A single arginine, set in a loop, is the only dependable positive charge in the site examined here, which is otherwise formed largely of strands. The site belongs to a DUF2690 domain-containing protein from Actinomycetes, of which the sequence may represent one domain. The binder is a nanobody of 123 residues. All structures and binding effects described below are computed, and none is measured in a laboratory.

Target sequence: MRVLAASVATAGLLLLPATSAHAATAQPASTGPCYTSPSQKNCDRQDPIKQGCNADAVTVAGFTVTRPWGKIELRWSNHCKTNWTRFTAAYESTWAVNVERQSPHLQVGEAVEIAAGGQHYTDMVYAPGPAQACANDVNSDNGACTGYTK

Starting nanobody: QVQLQESGGGLVQAGGSLRLSCTASGRTSGILAMGWFRQAPGKEREFVATVFWYSSGADYADSVKGRFTISRDNAKNTVYLQMNSLKPEDTAVYYCAASRFFSMTEESDVDYWGQGTQVTVSS

Residues are numbered sequentially along each chain, without an antibody numbering scheme. Every edit is made in the binder, and each candidate is compared with the parent, the best design so far. The first parent is the starting nanobody, which cannot be placed reliably on the target.

## Candidate 1: G30N and S55Y

G30N gives a CDR1 glycine an amide side chain, and S55Y puts a ring into CDR2. Neither old residue has known contacts. The predicted binding call for the pair is a loss. The pose remains uncertain, so no contact explains the result, and the parent stays.

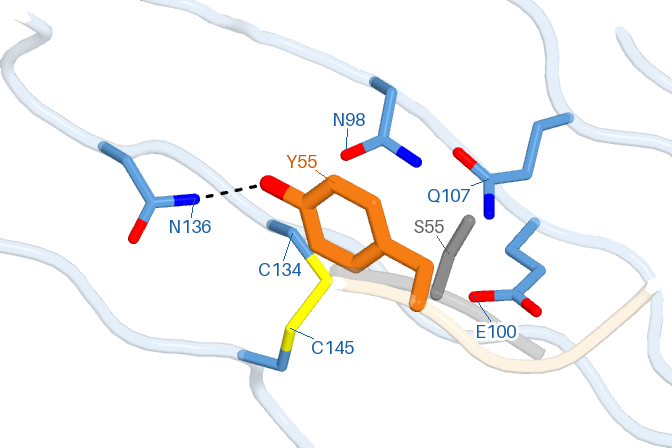
S55Y near target N98, E100 and Q107, with the old binder laid onto the new pose, the old side chain gray, the new one orange and target residues blue. These views use one predicted model apiece and draw its polar contacts as dashes; the discussion ignores those that don't recur across predictions.

## Candidate 2: S99W and D111Y

Two small polar residues of CDR3, neither with an established partner, become aromatic. After S99W and D111Y, the binder is expected to bind more loosely. The added ring surface yields no dependable pose, and both edits are dropped.

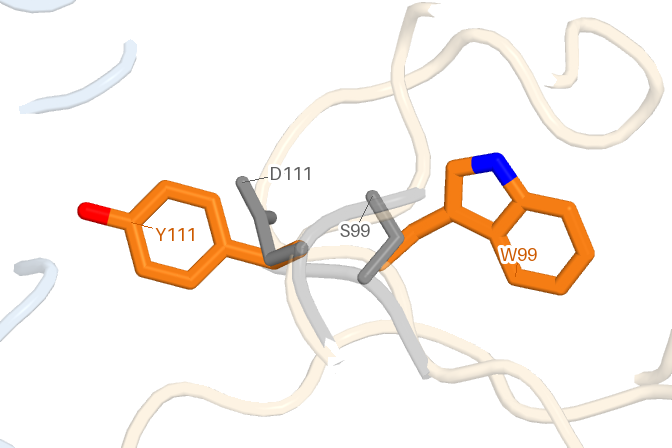
S99W and D111Y, with no target residue close enough to be drawn.

## Candidate 3: F101Y and F102I

Of two adjacent CDR3 phenylalanines, whose contacts are unknown, one gains a hydroxyl and the other becomes a branched aliphatic residue. Grafting these edits onto the parent loosens its predicted grip. The binder still has no settled position from which to infer a cause, and neither edit is kept.

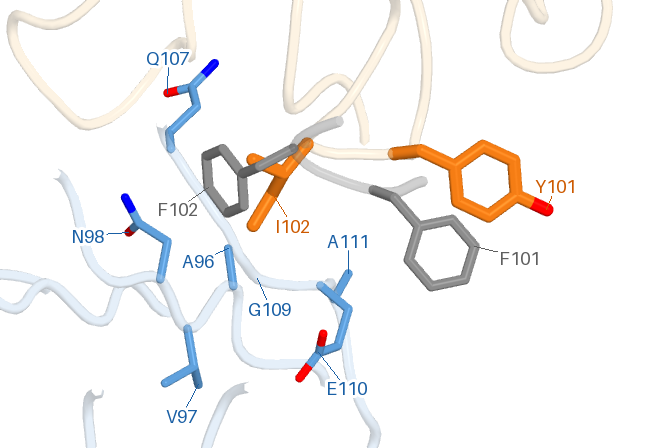
F101Y and F102I beside target A96, N98, G109 and E110.

## Candidate 4: Y54F and G57F

In CDR2, again without known contacts, Y54F removes a hydroxyl and G57F replaces a flexible glycine with a bulky ring. Compared with the parent, the pair is predicted to reduce affinity. The pose is still unresolved, the edits cannot be judged separately, and the parent is retained.

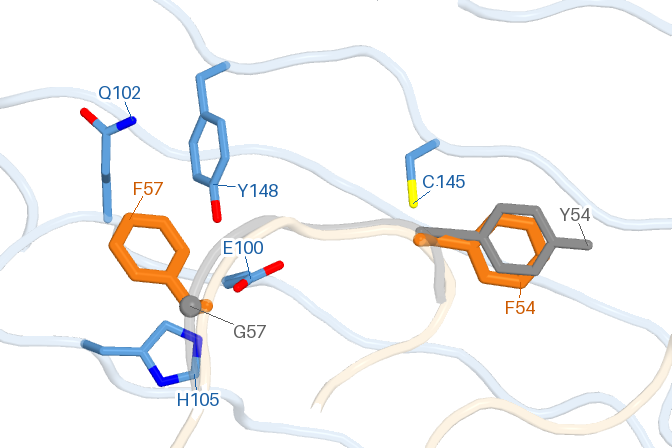
Y54F and G57F near target E100, Q102 and H105, with the old binder laid onto the new pose.

## Candidate 5: S29P, L32V and Y54F

S29P constrains the CDR1 backbone, L32V shortens a nearby side chain, and Y54F returns in CDR2. None of the old residues has a defined partner. All told, this variant is predicted to bind far more strongly, and it becomes the parent.

A credible pose now emerges. V32 rests against target A111, F54 lies on target A96, N136 and V138, and P29 makes no lasting contact. Alanine and valine offer nonpolar surface that plausibly suits a plain ring, while proline may help by stiffening its loop. No edit can take sole credit, especially as Y54F also appears in candidate 4.

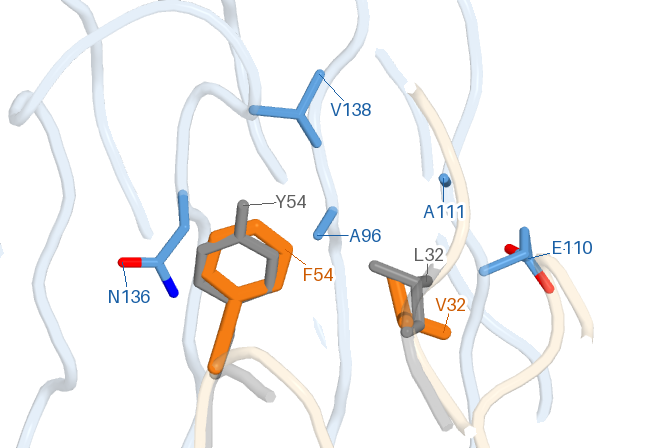
Y54F and L32V with target A96, A111, N136 and V138.

## Candidate 6: D59G and F101Y

D59, in CDR2, hydrogen-bonds to target H105, and F101 leans on target E110. The modelled outcome of D59G with F101Y is a less stable complex, so the parent stays. Y101 still meets E110, but G59 has no steady contact. Losing the carboxylate's bond to the histidine is a likely cause, although the new hydroxyl may contribute.

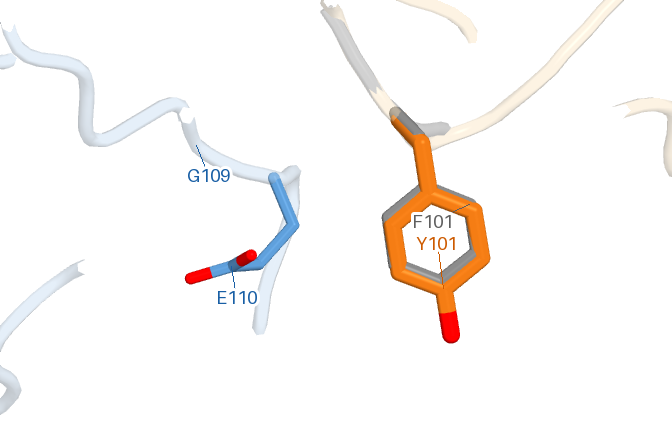
F101Y beside target G109 and E110.

## Candidate 7: F52I and F54L

Two CDR2 rings become aliphatic side chains. In the parent, F52 lies against target H105 and Q107, and F54 covers target A96, N136 and V138. The predicted binding call is a large loss, and the edits are discarded. The binder no longer holds a definite pose, which suggests that hydrophobicity alone cannot replace a broad, flat ring at one or both positions.

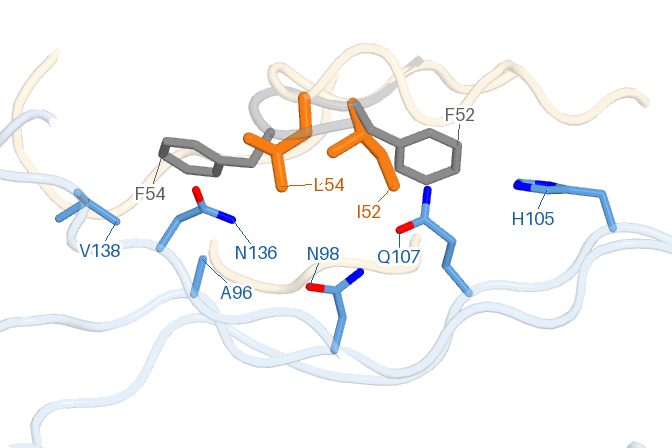
F52I and F54L laid onto the parent's pose, near target A96, H105, Q107 and V138.

## Candidate 8: F52L and F102I

F52L changes the ring beside target H105 and Q107. F102I changes one that spreads over target A96, N98, Q107, G109 and E110, while its backbone hydrogen-bonds to that of G109. After these edits, the binder is expected to bind far more loosely, and the parent stands.

No reliable pose survives. Because glycine has no side chain, target G109 probably leaves room for a ring to lie flat on the strands, a space that isoleucine may fill poorly. F52L could also be responsible.

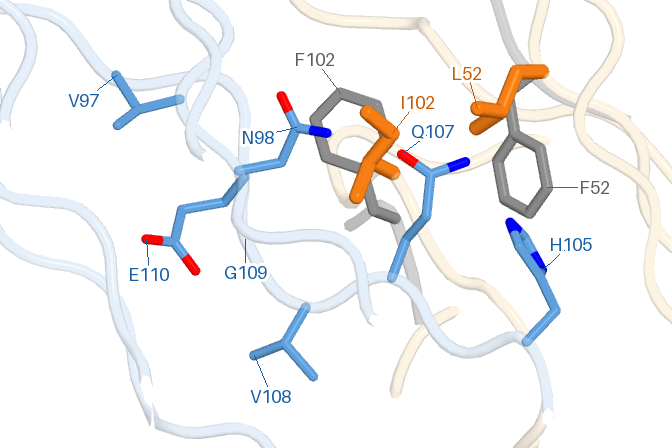
F52L and F102I laid onto the parent's pose, near target N98, H105, Q107 and G109.

## Candidate 9: G57S and S103V

G57, in CDR2, has no regular partner, while S103, in CDR3, forms a backbone hydrogen bond with target R45. Grafting G57S and S103V onto the parent improves its predicted grip, and both are carried forward.

S57 hydrogen-bonds to target Q107, and V103 packs against R45, although binder D59 loses its bond to target H105. An arginine has a hydrocarbon stem beneath its charged tip, which may suit valine. Either new contact could account for the gain.

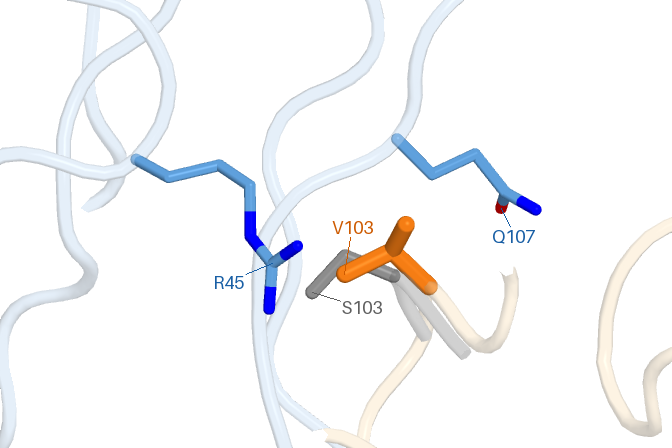
S103V with target R45 and Q107.

## Candidate 10: F52T and F102G

F52 only grazes target Q107 in this parent, whereas F102 retains its broad footprint and backbone bond at target G109. F52T with F102G is predicted to reduce affinity sharply, and neither is adopted. The pose dissolves. Glycine could in principle still make the backbone bond, but without the ring there may be little to hold it in place. The threonine's share is unknown.

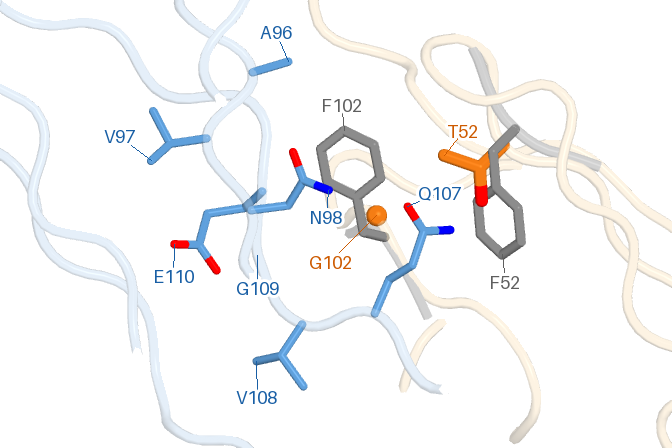
F52T and F102G laid onto the parent's pose, near target A96, N98, Q107 and G109.

## Candidate 11: F101W and F102Y

Both CDR3 rings grow, F101 beside target E110 and F102 over the strand surface around target G109. All told, the variant is predicted to bind more weakly, leaving the parent in place.

W101 keeps E110 and also reaches target L4. Y102 keeps the backbone bond and most of the packing but lets go of E110. The bulkier tryptophan may shift the loop unfavorably, though the contacts do not settle the cause.

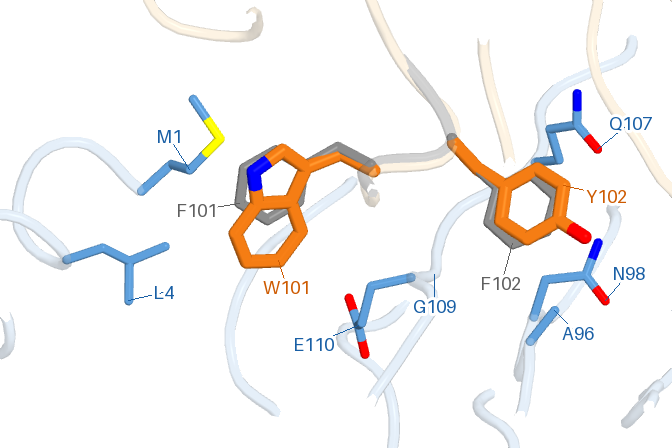
F101W and F102Y near target L4, N98, G109 and E110, with the old binder laid onto the new pose.

## Candidate 12: A33S and W53S

Serine replaces A33 in CDR1 and W53 in CDR2, neither of which touches the target consistently. The modelled outcome is a more stable complex, and this candidate becomes the parent.

Neither serine makes a steady contact, so the effect appears indirect. Binder V32 gains contact with target A111, D59 recovers its bond to target H105, and V103 reaches target V108, while S57 loses its bond to target Q107. Removing a bulky tryptophan between F52 and F54 may let the loops settle better, but A33S could matter too.

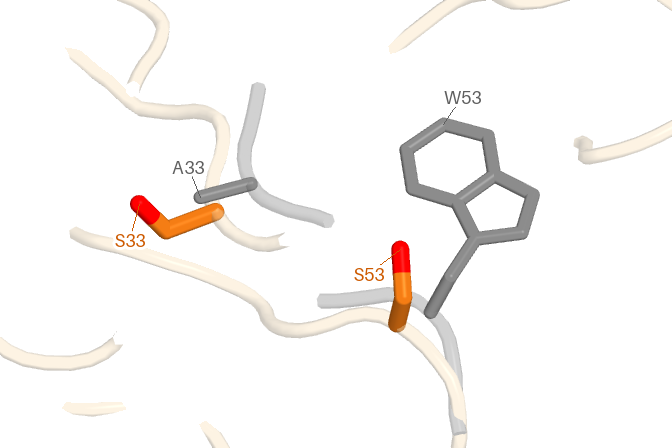
A33S and W53S, with no target residue close enough to be drawn.

## Candidate 13: F52Y and F102Y

Each ring gains a hydroxyl, F52 against target H105 and Q107, and F102 across the surface around target G109. The predicted binding call is essentially no change, and the parent is kept.

Y52 only brushes its partners. Y102 gives up target E110 but keeps the backbone bond and adds a hydrogen bond to target N98. Small gains and losses may cancel, and the preserved ring shape probably explains the tolerance. This also points toward W101 as the liability in candidate 11, although the parents differ.

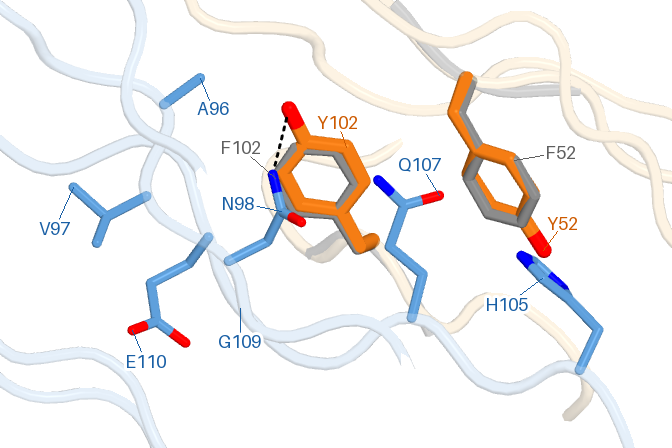
F52Y and F102Y with target N98, H105, Q107 and G109.

## Candidate 14: F52Q and F54T

Polar side chains replace F52, which rests on target H105 and Q107, and F54, which covers target A96, N136 and V138. After these edits, the binder is expected to bind much more loosely, so the parent remains.

Q52 retains only Q107, and T54 leaves the ring's former patch, scarcely reaching Q107. Binder V32 and D59 also lose their contacts with target A111 and H105. The rings thus seem to help seat neighboring parts of the interface.

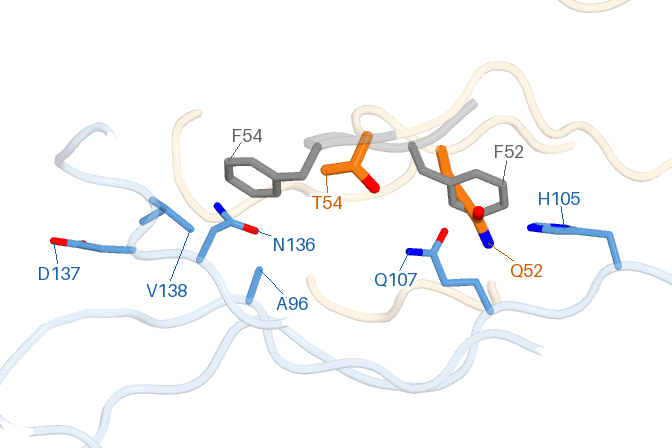
F52Q and F54T near target A96, H105, Q107 and V138.

## Candidate 15: V32L, R100K and D109G

V32 touches target A111, whose backbone hydrogen-bonds to that of binder R100, and binder D109 forms a salt bridge with target R45. Grafting V32L, R100K and D109G onto the parent greatly loosens its predicted grip, and all are dropped.

The binder cannot be placed with confidence. Glycine removes the arginine's charge partner, and leucine may crowd A111, whereas lysine could still supply the backbone bond. These effects cannot be separated.

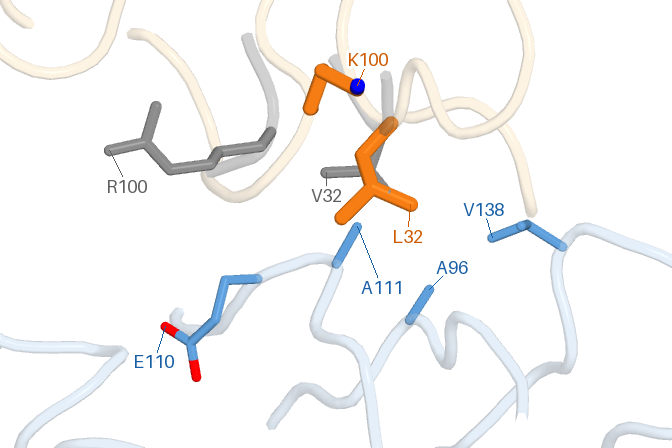
V32L and R100K laid onto the parent's pose, near target E110 and A111.

## Candidate 16: F52R and F102Y

F52R puts a flexible cation where a ring meets target H105 and Q107, and F102Y again alters the ring over target G109. Compared with the parent, the pair is predicted to reduce affinity greatly, and it is set aside.

Y102 keeps the packing and backbone bond and hydrogen-bonds to target N98, but R52 hardly reaches Q107. Binder S57 regains its bond to Q107, while D59 loses target H105. Since this candidate differs from candidate 13 only at position 52, the loss traces to the arginine, which probably cannot supply the ring's packing against the histidine.

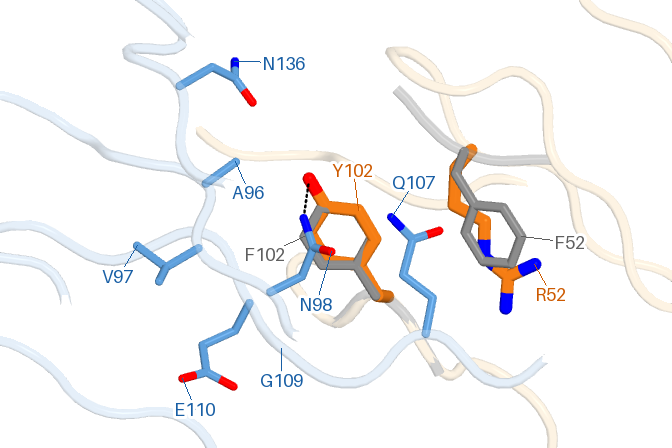
F52R and F102Y with target N98, Q107, G109 and E110.

## Candidate 17: F101H and F102L

F101H places a smaller, polar ring beside target E110, and F102L removes the ring that spans the surface around target G109. All told, the variant is predicted to bind far more weakly, and the parent is unchanged. No dependable pose remains. As with isoleucine and glycine, a nonaromatic residue at binder position 102 accompanies a loss, though histidine may share the blame.

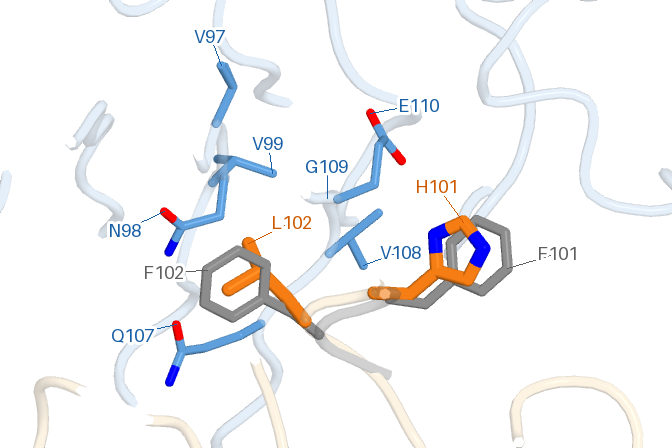
F101H and F102L laid onto the parent's pose, near target N98, Q107, G109 and E110.

## What the target wants from a binder

The best design is candidate 12, which carries S29P, L32V, A33S, W53S, Y54F, G57S and S103V. It has a confidently modelled interface and is predicted to bind far better than the start.

Final nanobody: QVQLQESGGGLVQAGGSLRLSCTASGRTPGIVSMGWFRQAPGKEREFVATVFSFSSSADYADSVKGRFTISRDNAKNTVYLQMNSLKPEDTAVYYCAASRFFVMTEESDVDYWGQGTQVTVSS

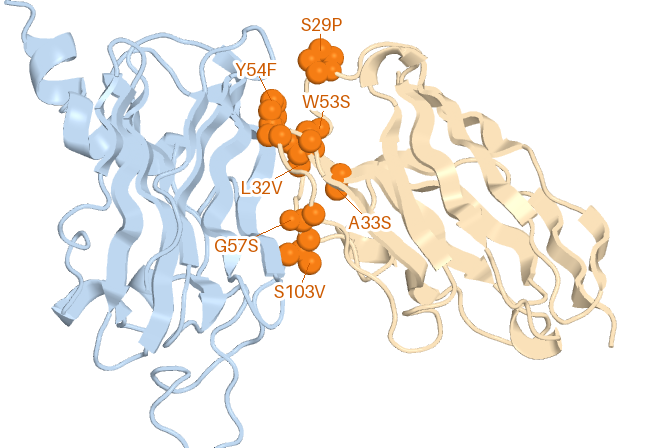
The whole final complex, with the target pale blue, the binder pale orange and side chains that differ from the start as orange spheres.

The predictions favor flat aromatic side chains across this target's strands. Binder F102 has the broadest footprint, around target G109, while F52 meets target H105 and Q107, F54 covers target A96, N136 and V138, and F101 meets target E110. Tyrosine is tolerated at 52 and 102 together, without a gain. Compact valines suit binder position 32, against target A111, and 103, against target R45 and V108.

Polar contacts complete the favored arrangement. The backbones of binder R100 and F102 bond to those of target A111 and G109. Aspartates at binder positions 109 and 59 engage target R45 and H105, respectively. In the final model, binder S55 hydrogen-bonds to target Q107, and S57 to target E100 and H105. Binder P29, S33 and S53 belong to the favored combination without steady contacts of their own.

The predictions disfavor nonaromatic residues at binder positions 52, 54 and 102, replacement of F101, and removal of either aspartate. Because every candidate combines edits, most of these preferences remain inferences, with the case against arginine at 52 the most direct.